Shaping a minibinder against an ArsR family regulator

The target is a DNA-binding transcriptional regulator of the ArsR family, and the sequence used here may be just one domain of it. The site is a mostly helical surface that brings together an early stretch of the chain and a longer one near its end.

Target sequence: MSSQQVNGSTDADSSAEGSDDDRVFKALANSTRRRMLDALKSGSCSTGQLCEHFPELDRTTVLQHLRVLERAGLVIGTRIGRERHLTLAPLPIKRIHDRWIGEYARAAVELLEELDSE

The starting design, a 67-residue minibinder: DEEEEVEKEHKKLMKKLKKKVEEGGDSDFMKMVKKMVILMEVTSDIFGDIEAKKLMILVMKAFLKML

The binder's second helix lies against target residues F25, L28 and R34 and much of the stretch from L88 to Y104, while its third helix follows the target from Y104 to L115. All structures and outcomes here are computed, and none has been checked by experiment. Each trial makes one or two swaps in the binder and is compared with the working design, the best one so far.

Q: What happens with L to M at position 55?

A: The design is predicted to bind about as well as before, and the swap is not kept. L55, on the third helix, rests on target A105. Methionine is similarly oily, but the variant cannot be placed reliably on the target, so its contacts are unknown.

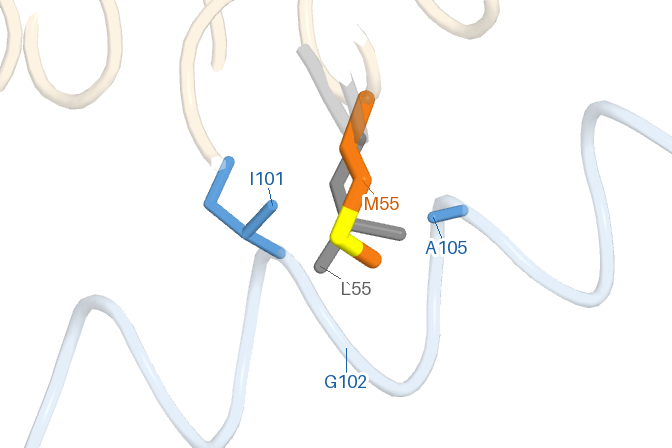
L to M at position 55 near target I101, G102 and A105, with the old side chain gray, the new one orange and target residues blue. Each close-up shows one of several predicted models, with close polar atoms joined by dashes; the discussion ignores those that don't recur across predictions.

Q: What about K to E at position 35 with L to V at position 39?

A: This pair is predicted to bind worse and is dropped. Binder K35 lies against target F25, and L39 reaches target F25, I96 and H97. One swap reverses a charge and the other shortens a hydrophobic side chain. Either could matter, and the modelled complex is too uncertain to show what changes.

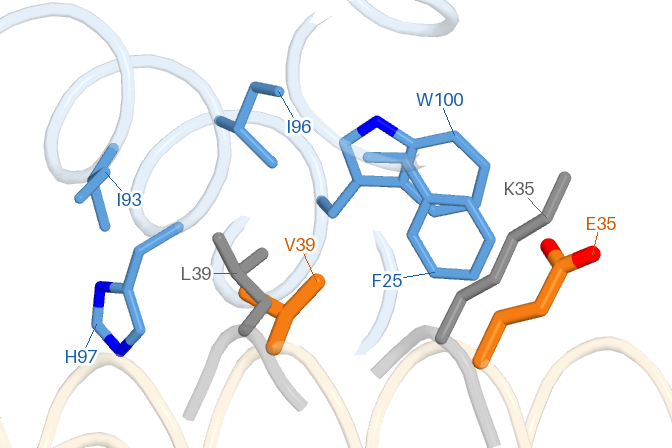
K to E at position 35 and L to V at position 39, with target F25, I96 and H97.

Q: How does M to D at position 56 fare?

A: It is predicted to bind better and becomes the working design. The methionine only grazes target H97 and I101, whereas the aspartate forms a hydrogen bond to H97. A short polar partner seems to suit that histidine better than a loosely engaged oily chain, even though binder F47 loses contact with target I93.

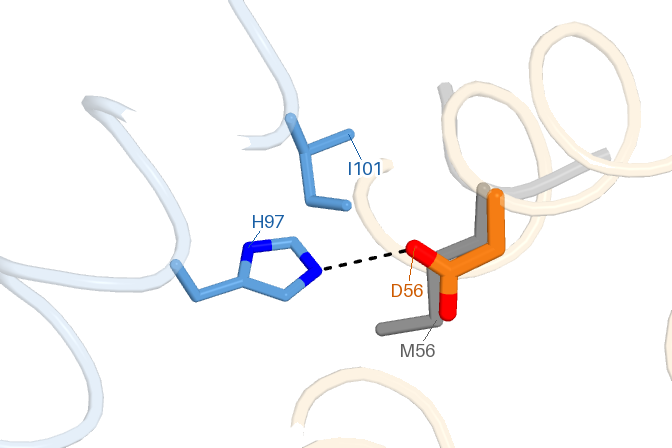
M to D at position 56, beside target H97 and I101.

Q: What comes of L to Y at position 39 plus A to I at position 62?

A: The variant is predicted to bind far worse, so neither swap stays. In the working design, L39 sits against target I96, H97 and W100, and A62 against target A108. Both replacements are larger, which makes crowding plausible, but no dependable structure emerges to confirm it.

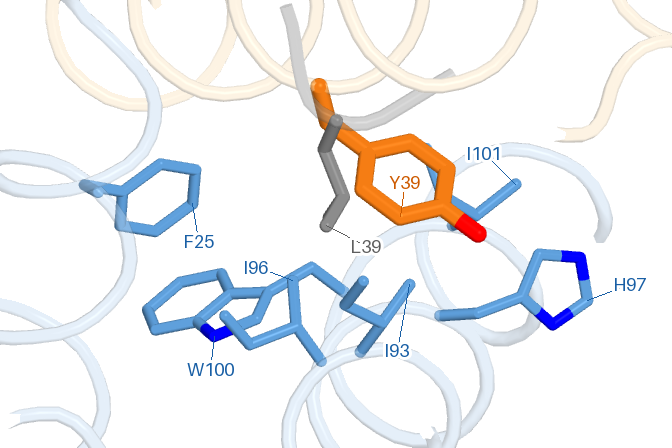
L to Y at position 39, among target F25, I96, H97 and W100.

Q: What does V to A at position 42 do?

A: Predicted binding gets worse, and valine stays. It touches target L28, R34 and I93, of which alanine reaches only L28. Binder I38 picks up target A29, but that apparently does not make up for the space left unfilled.

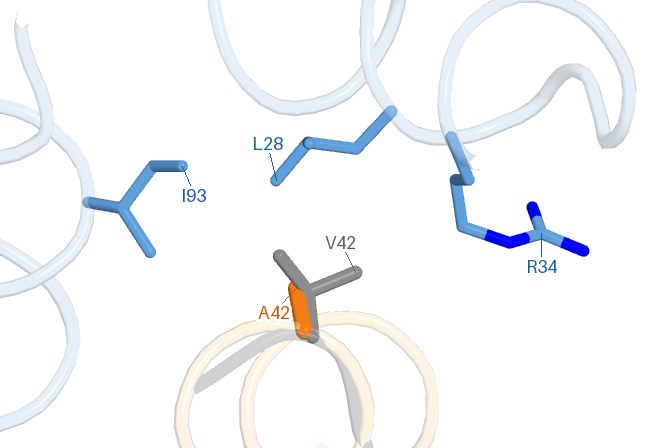
V to A at position 42, with target L28, R34 and I93.

Q: And V to I at position 42, together with F to Y at position 47?

A: This design is predicted to bind worse and is set aside. Isoleucine keeps target L28 and I93 and trades R34 for L37. Tyrosine meets target P90 and K94 just as phenylalanine does, and binder L39 gains target I101. These contacts do not explain the decline.

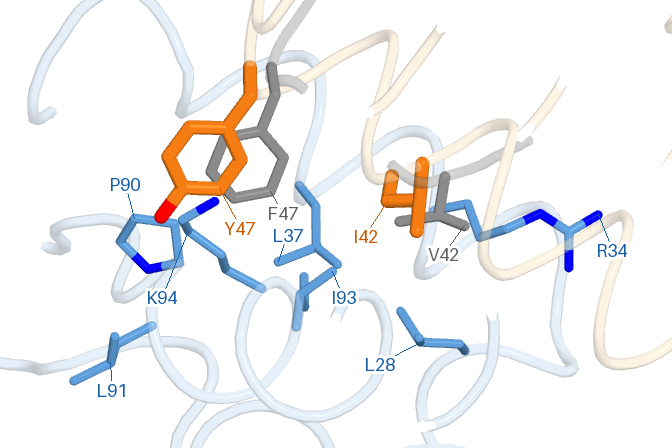
V to I at position 42 and F to Y at position 47, with target L28, R34, L37, P90 and K94.

Q: What follows from M to F at position 32 and T to Y at position 43?

A: Together they are predicted to bind far better, and both enter the working design. At position 32, methionine touches target Y104, while phenylalanine spans W100 and Y104. At position 43, threonine touches target H97, while tyrosine extends across I93, K94 and H97. Binder M36 also gains target F25. The broad rings probably cover the target's aromatic and aliphatic side chains more fully, though the gain cannot be divided between the swaps.

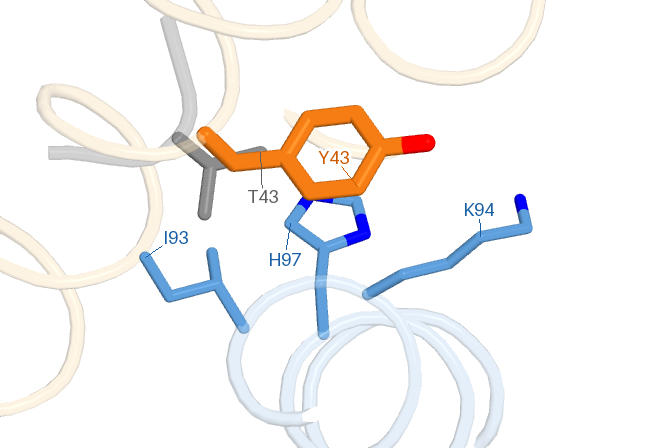
T to Y at position 43, with target I93, K94 and H97.

Q: How do I to L at position 46 and F to L at position 47 compare?

A: With these leucines the design is predicted to bind worse, and they are discarded. Position 46 keeps target L88 and adds K41, but position 47 loses target K94 and holds only P90. Binder V42 also slips off target I93. Leucine may be too small to stand in for the ring, although this pair does not isolate that effect.

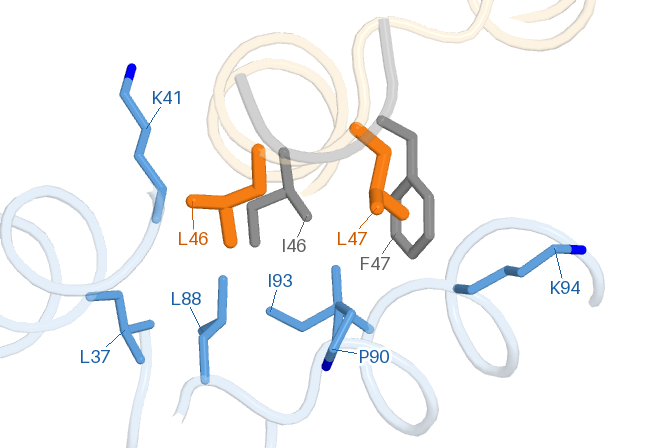
I to L at position 46 and F to L at position 47, near target K41, L88, P90 and K94.

Q: What is the effect of A to L at position 52?

A: This single swap is predicted to bind far worse, so alanine remains. Alanine just brushes target H97, and leucine presses against it. Meanwhile binder M36 loses target F25, and binder L58 loses target A105. The extra bulk may act as a wedge, making a local contact while loosening both helices elsewhere.

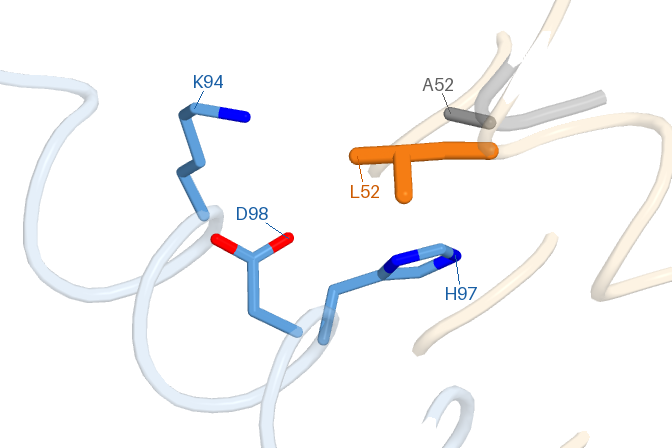
A to L at position 52, near target K94, H97 and D98.

Q: What about D to Y at position 45 with F to W at position 47?

A: Binding is predicted to be far worse, and the working design stands. Tyrosine removes a negative charge from beside the negative target D38, but only skims D38 and K41. Tryptophan keeps target P90 and exchanges K94 for I93. Any relief from repulsion is presumably outweighed by a poor fit of one or both rings.

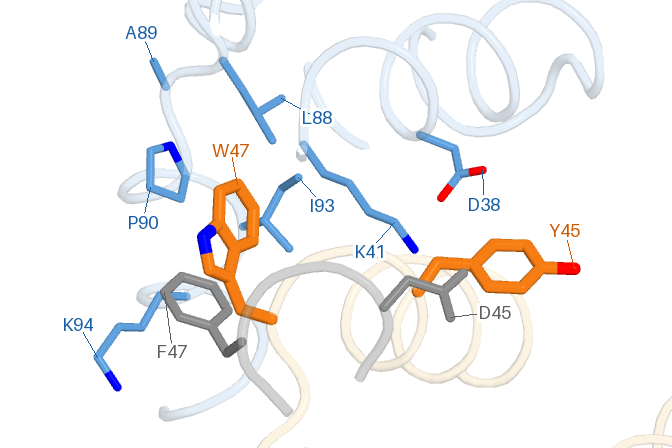
D to Y at position 45 and F to W at position 47, with target D38, K41, P90, I93 and K94.

Q: Where do K to Y at position 35 and A to M at position 52 lead?

A: They give a design predicted to bind far worse, which is dropped. Tyrosine lies on target F25 as lysine does. Methionine turns the light touch on target H97 into a firm one, and binder M36 loses target I101. The resemblance to leucine at position 52 suggests that bulk there is the trouble, without clearing the tyrosine.

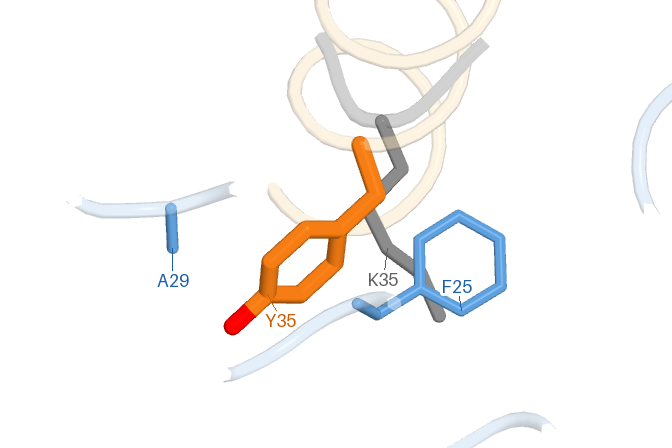
K to Y at position 35, beside target F25 and A29.

Q: What happens with D to R at position 45 and A to V at position 62?

A: The pair is predicted to bind better and is carried forward. Where aspartate faces a like charge, arginine makes a salt bridge with target D38, along with a backbone hydrogen bond to target K41. Valine keeps alanine's contact with target A108 and reaches L111 and L112 too. Binder Y43 gains a hydrogen bond to target K94, and binder F47 regains target I93. Matching the charge and filling the hydrophobic patch may both help, but neither is tested alone.

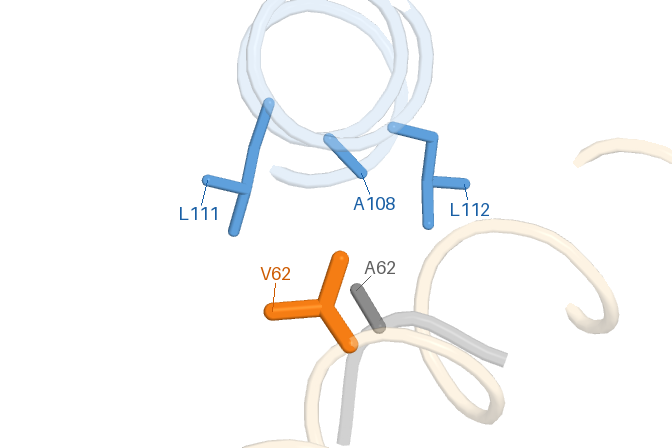
A to V at position 62, with target A108, L111 and L112.

Q: How do H to W at position 10 and L to Q at position 55 fare?

A: Predicted binding is essentially unchanged, and neither is adopted. Position 10, on the first helix, has no consistent target contact with either side chain. Glutamine rests on target A105 as leucine does. Binder F47 loses target I93, with no clear net cost.

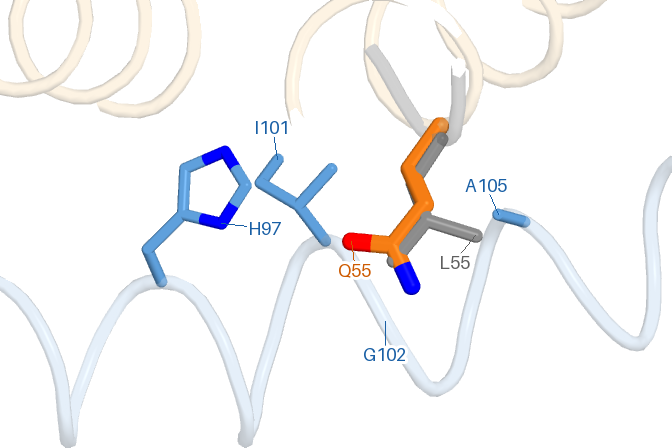
L to Q at position 55, near target H97, I101 and A105.

Q: What comes of L to M at position 39 and F to M at position 47?

A: The result is predicted to bind far worse and is not kept. Position 39 still meets target F25, I96 and H97, but position 47 gives up target I93 and K94, retaining only P90. Binder I46 gains target L37, while binder M36 and L58 lose target F25 and A105 respectively, and the hydrogen bond from binder Y43 to target K94 disappears. Flexible methionines may brace the interface less well than the side chains they replace.

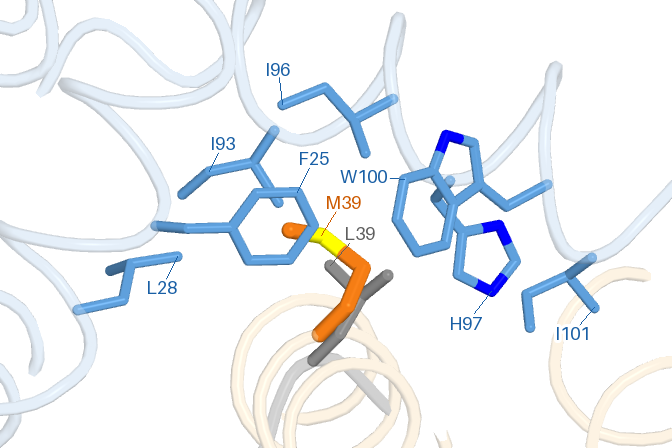
L to M at position 39, among target F25, I96, H97 and W100.

Q: What about I to Y at position 38 with L to Y at position 39?

A: This variant is predicted to bind far worse, so both originals stay. Binder I38 leans on target L28, and L39 on target F25, I96 and H97. The new complex has no trustworthy arrangement. Both trials with tyrosine at position 39 fall steeply, hinting at limited room, though each includes another swap.

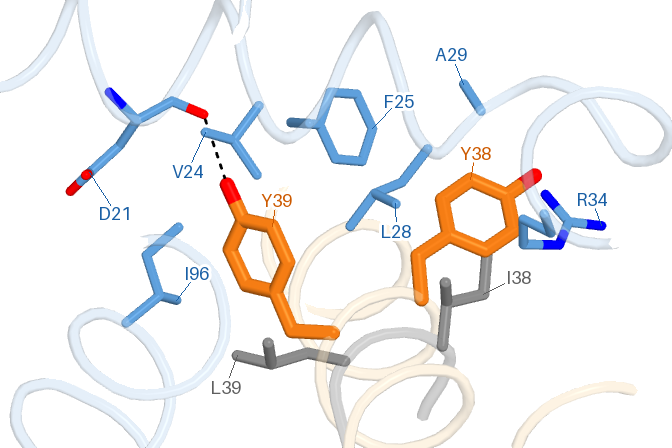
I to Y at position 38 and L to Y at position 39, with target F25, L28 and I96.

Q: What do M to W at position 36 and V to D at position 42 do?

A: They make predicted binding far worse and are rejected. Binder M36 nestles against target F25, W100 and I101, and V42 against target L28, R34 and I93. The variant's placement is unresolved. An oversized ring or a charge in largely oily surroundings could each be responsible.

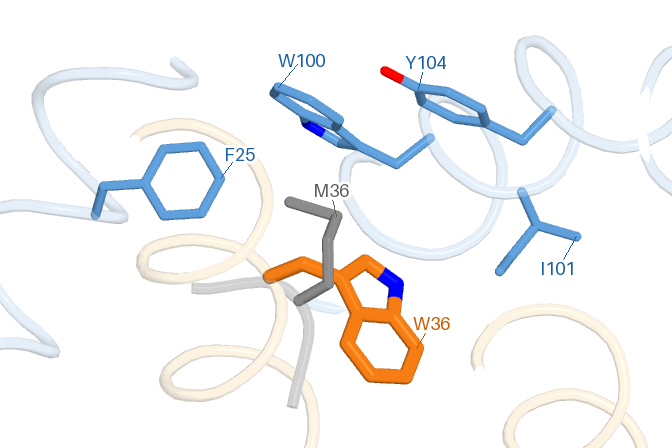
M to W at position 36, with target F25, W100, I101 and Y104.

Q: How does L to Q at position 55 do by itself?

A: It is predicted to bind about the same, and leucine is retained. Both side chains touch target A105, which suggests that this contact does not depend on a strongly hydrophobic residue.

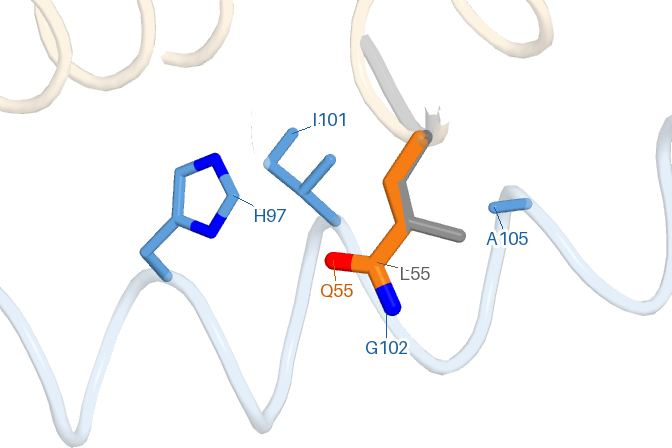
L to Q at position 55, with target I101, G102 and A105.

The best design overall carries M to F at position 32, T to Y at position 43, D to R at position 45, M to D at position 56 and A to V at position 62. It is predicted to bind far better than the start, and its interface is modelled with confidence.

Final sequence: DEEEEVEKEHKKLMKKLKKKVEEGGDSDFMKFVKKMVILMEVYSRIFGDIEAKKLDILVMKVFLKML

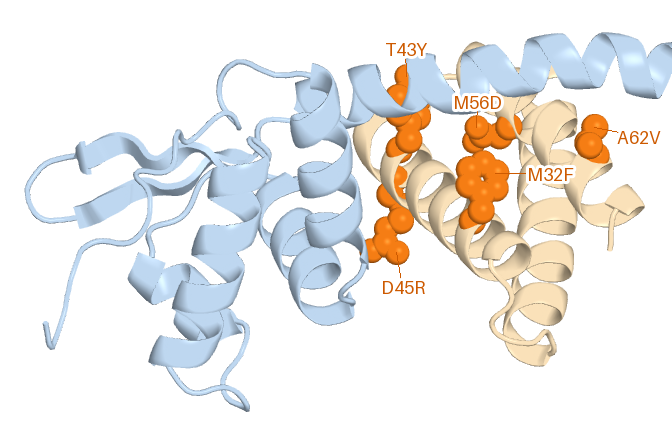
The whole final complex, with the target pale blue, the binder pale orange and side chains that differ from the start as orange spheres.

The predictions favor a closely fitted hydrophobic face on the binder's second helix. That means aromatic rings at particular places: F32 against target W100 and Y104, and Y43 and F47 over the target stretch from P90 to H97. Around them, the favored design keeps medium-sized oily side chains at binder M36, I38, L39, M40, V42 and I46. It gives polar target residues matching partners, with binder D56 bonding to target H97 and binder R45 opposite target D38. On the third helix, V62 fills the patch at target A108, L111 and L112, while position 55 tolerates leucine, glutamine and, less certainly, methionine. Of the kept swaps, only the aspartate is supported by a trial of its own.

The predictions argue most directly against enlarging binder A52 or shrinking V42. From paired swaps, they also caution against replacing binder L39 or F47, even with other hydrophobic residues, and against combining bulk at position 36 with charge at position 42. A larger side chain appears to pay only where it reaches more of the target without loosening the rest of the interface.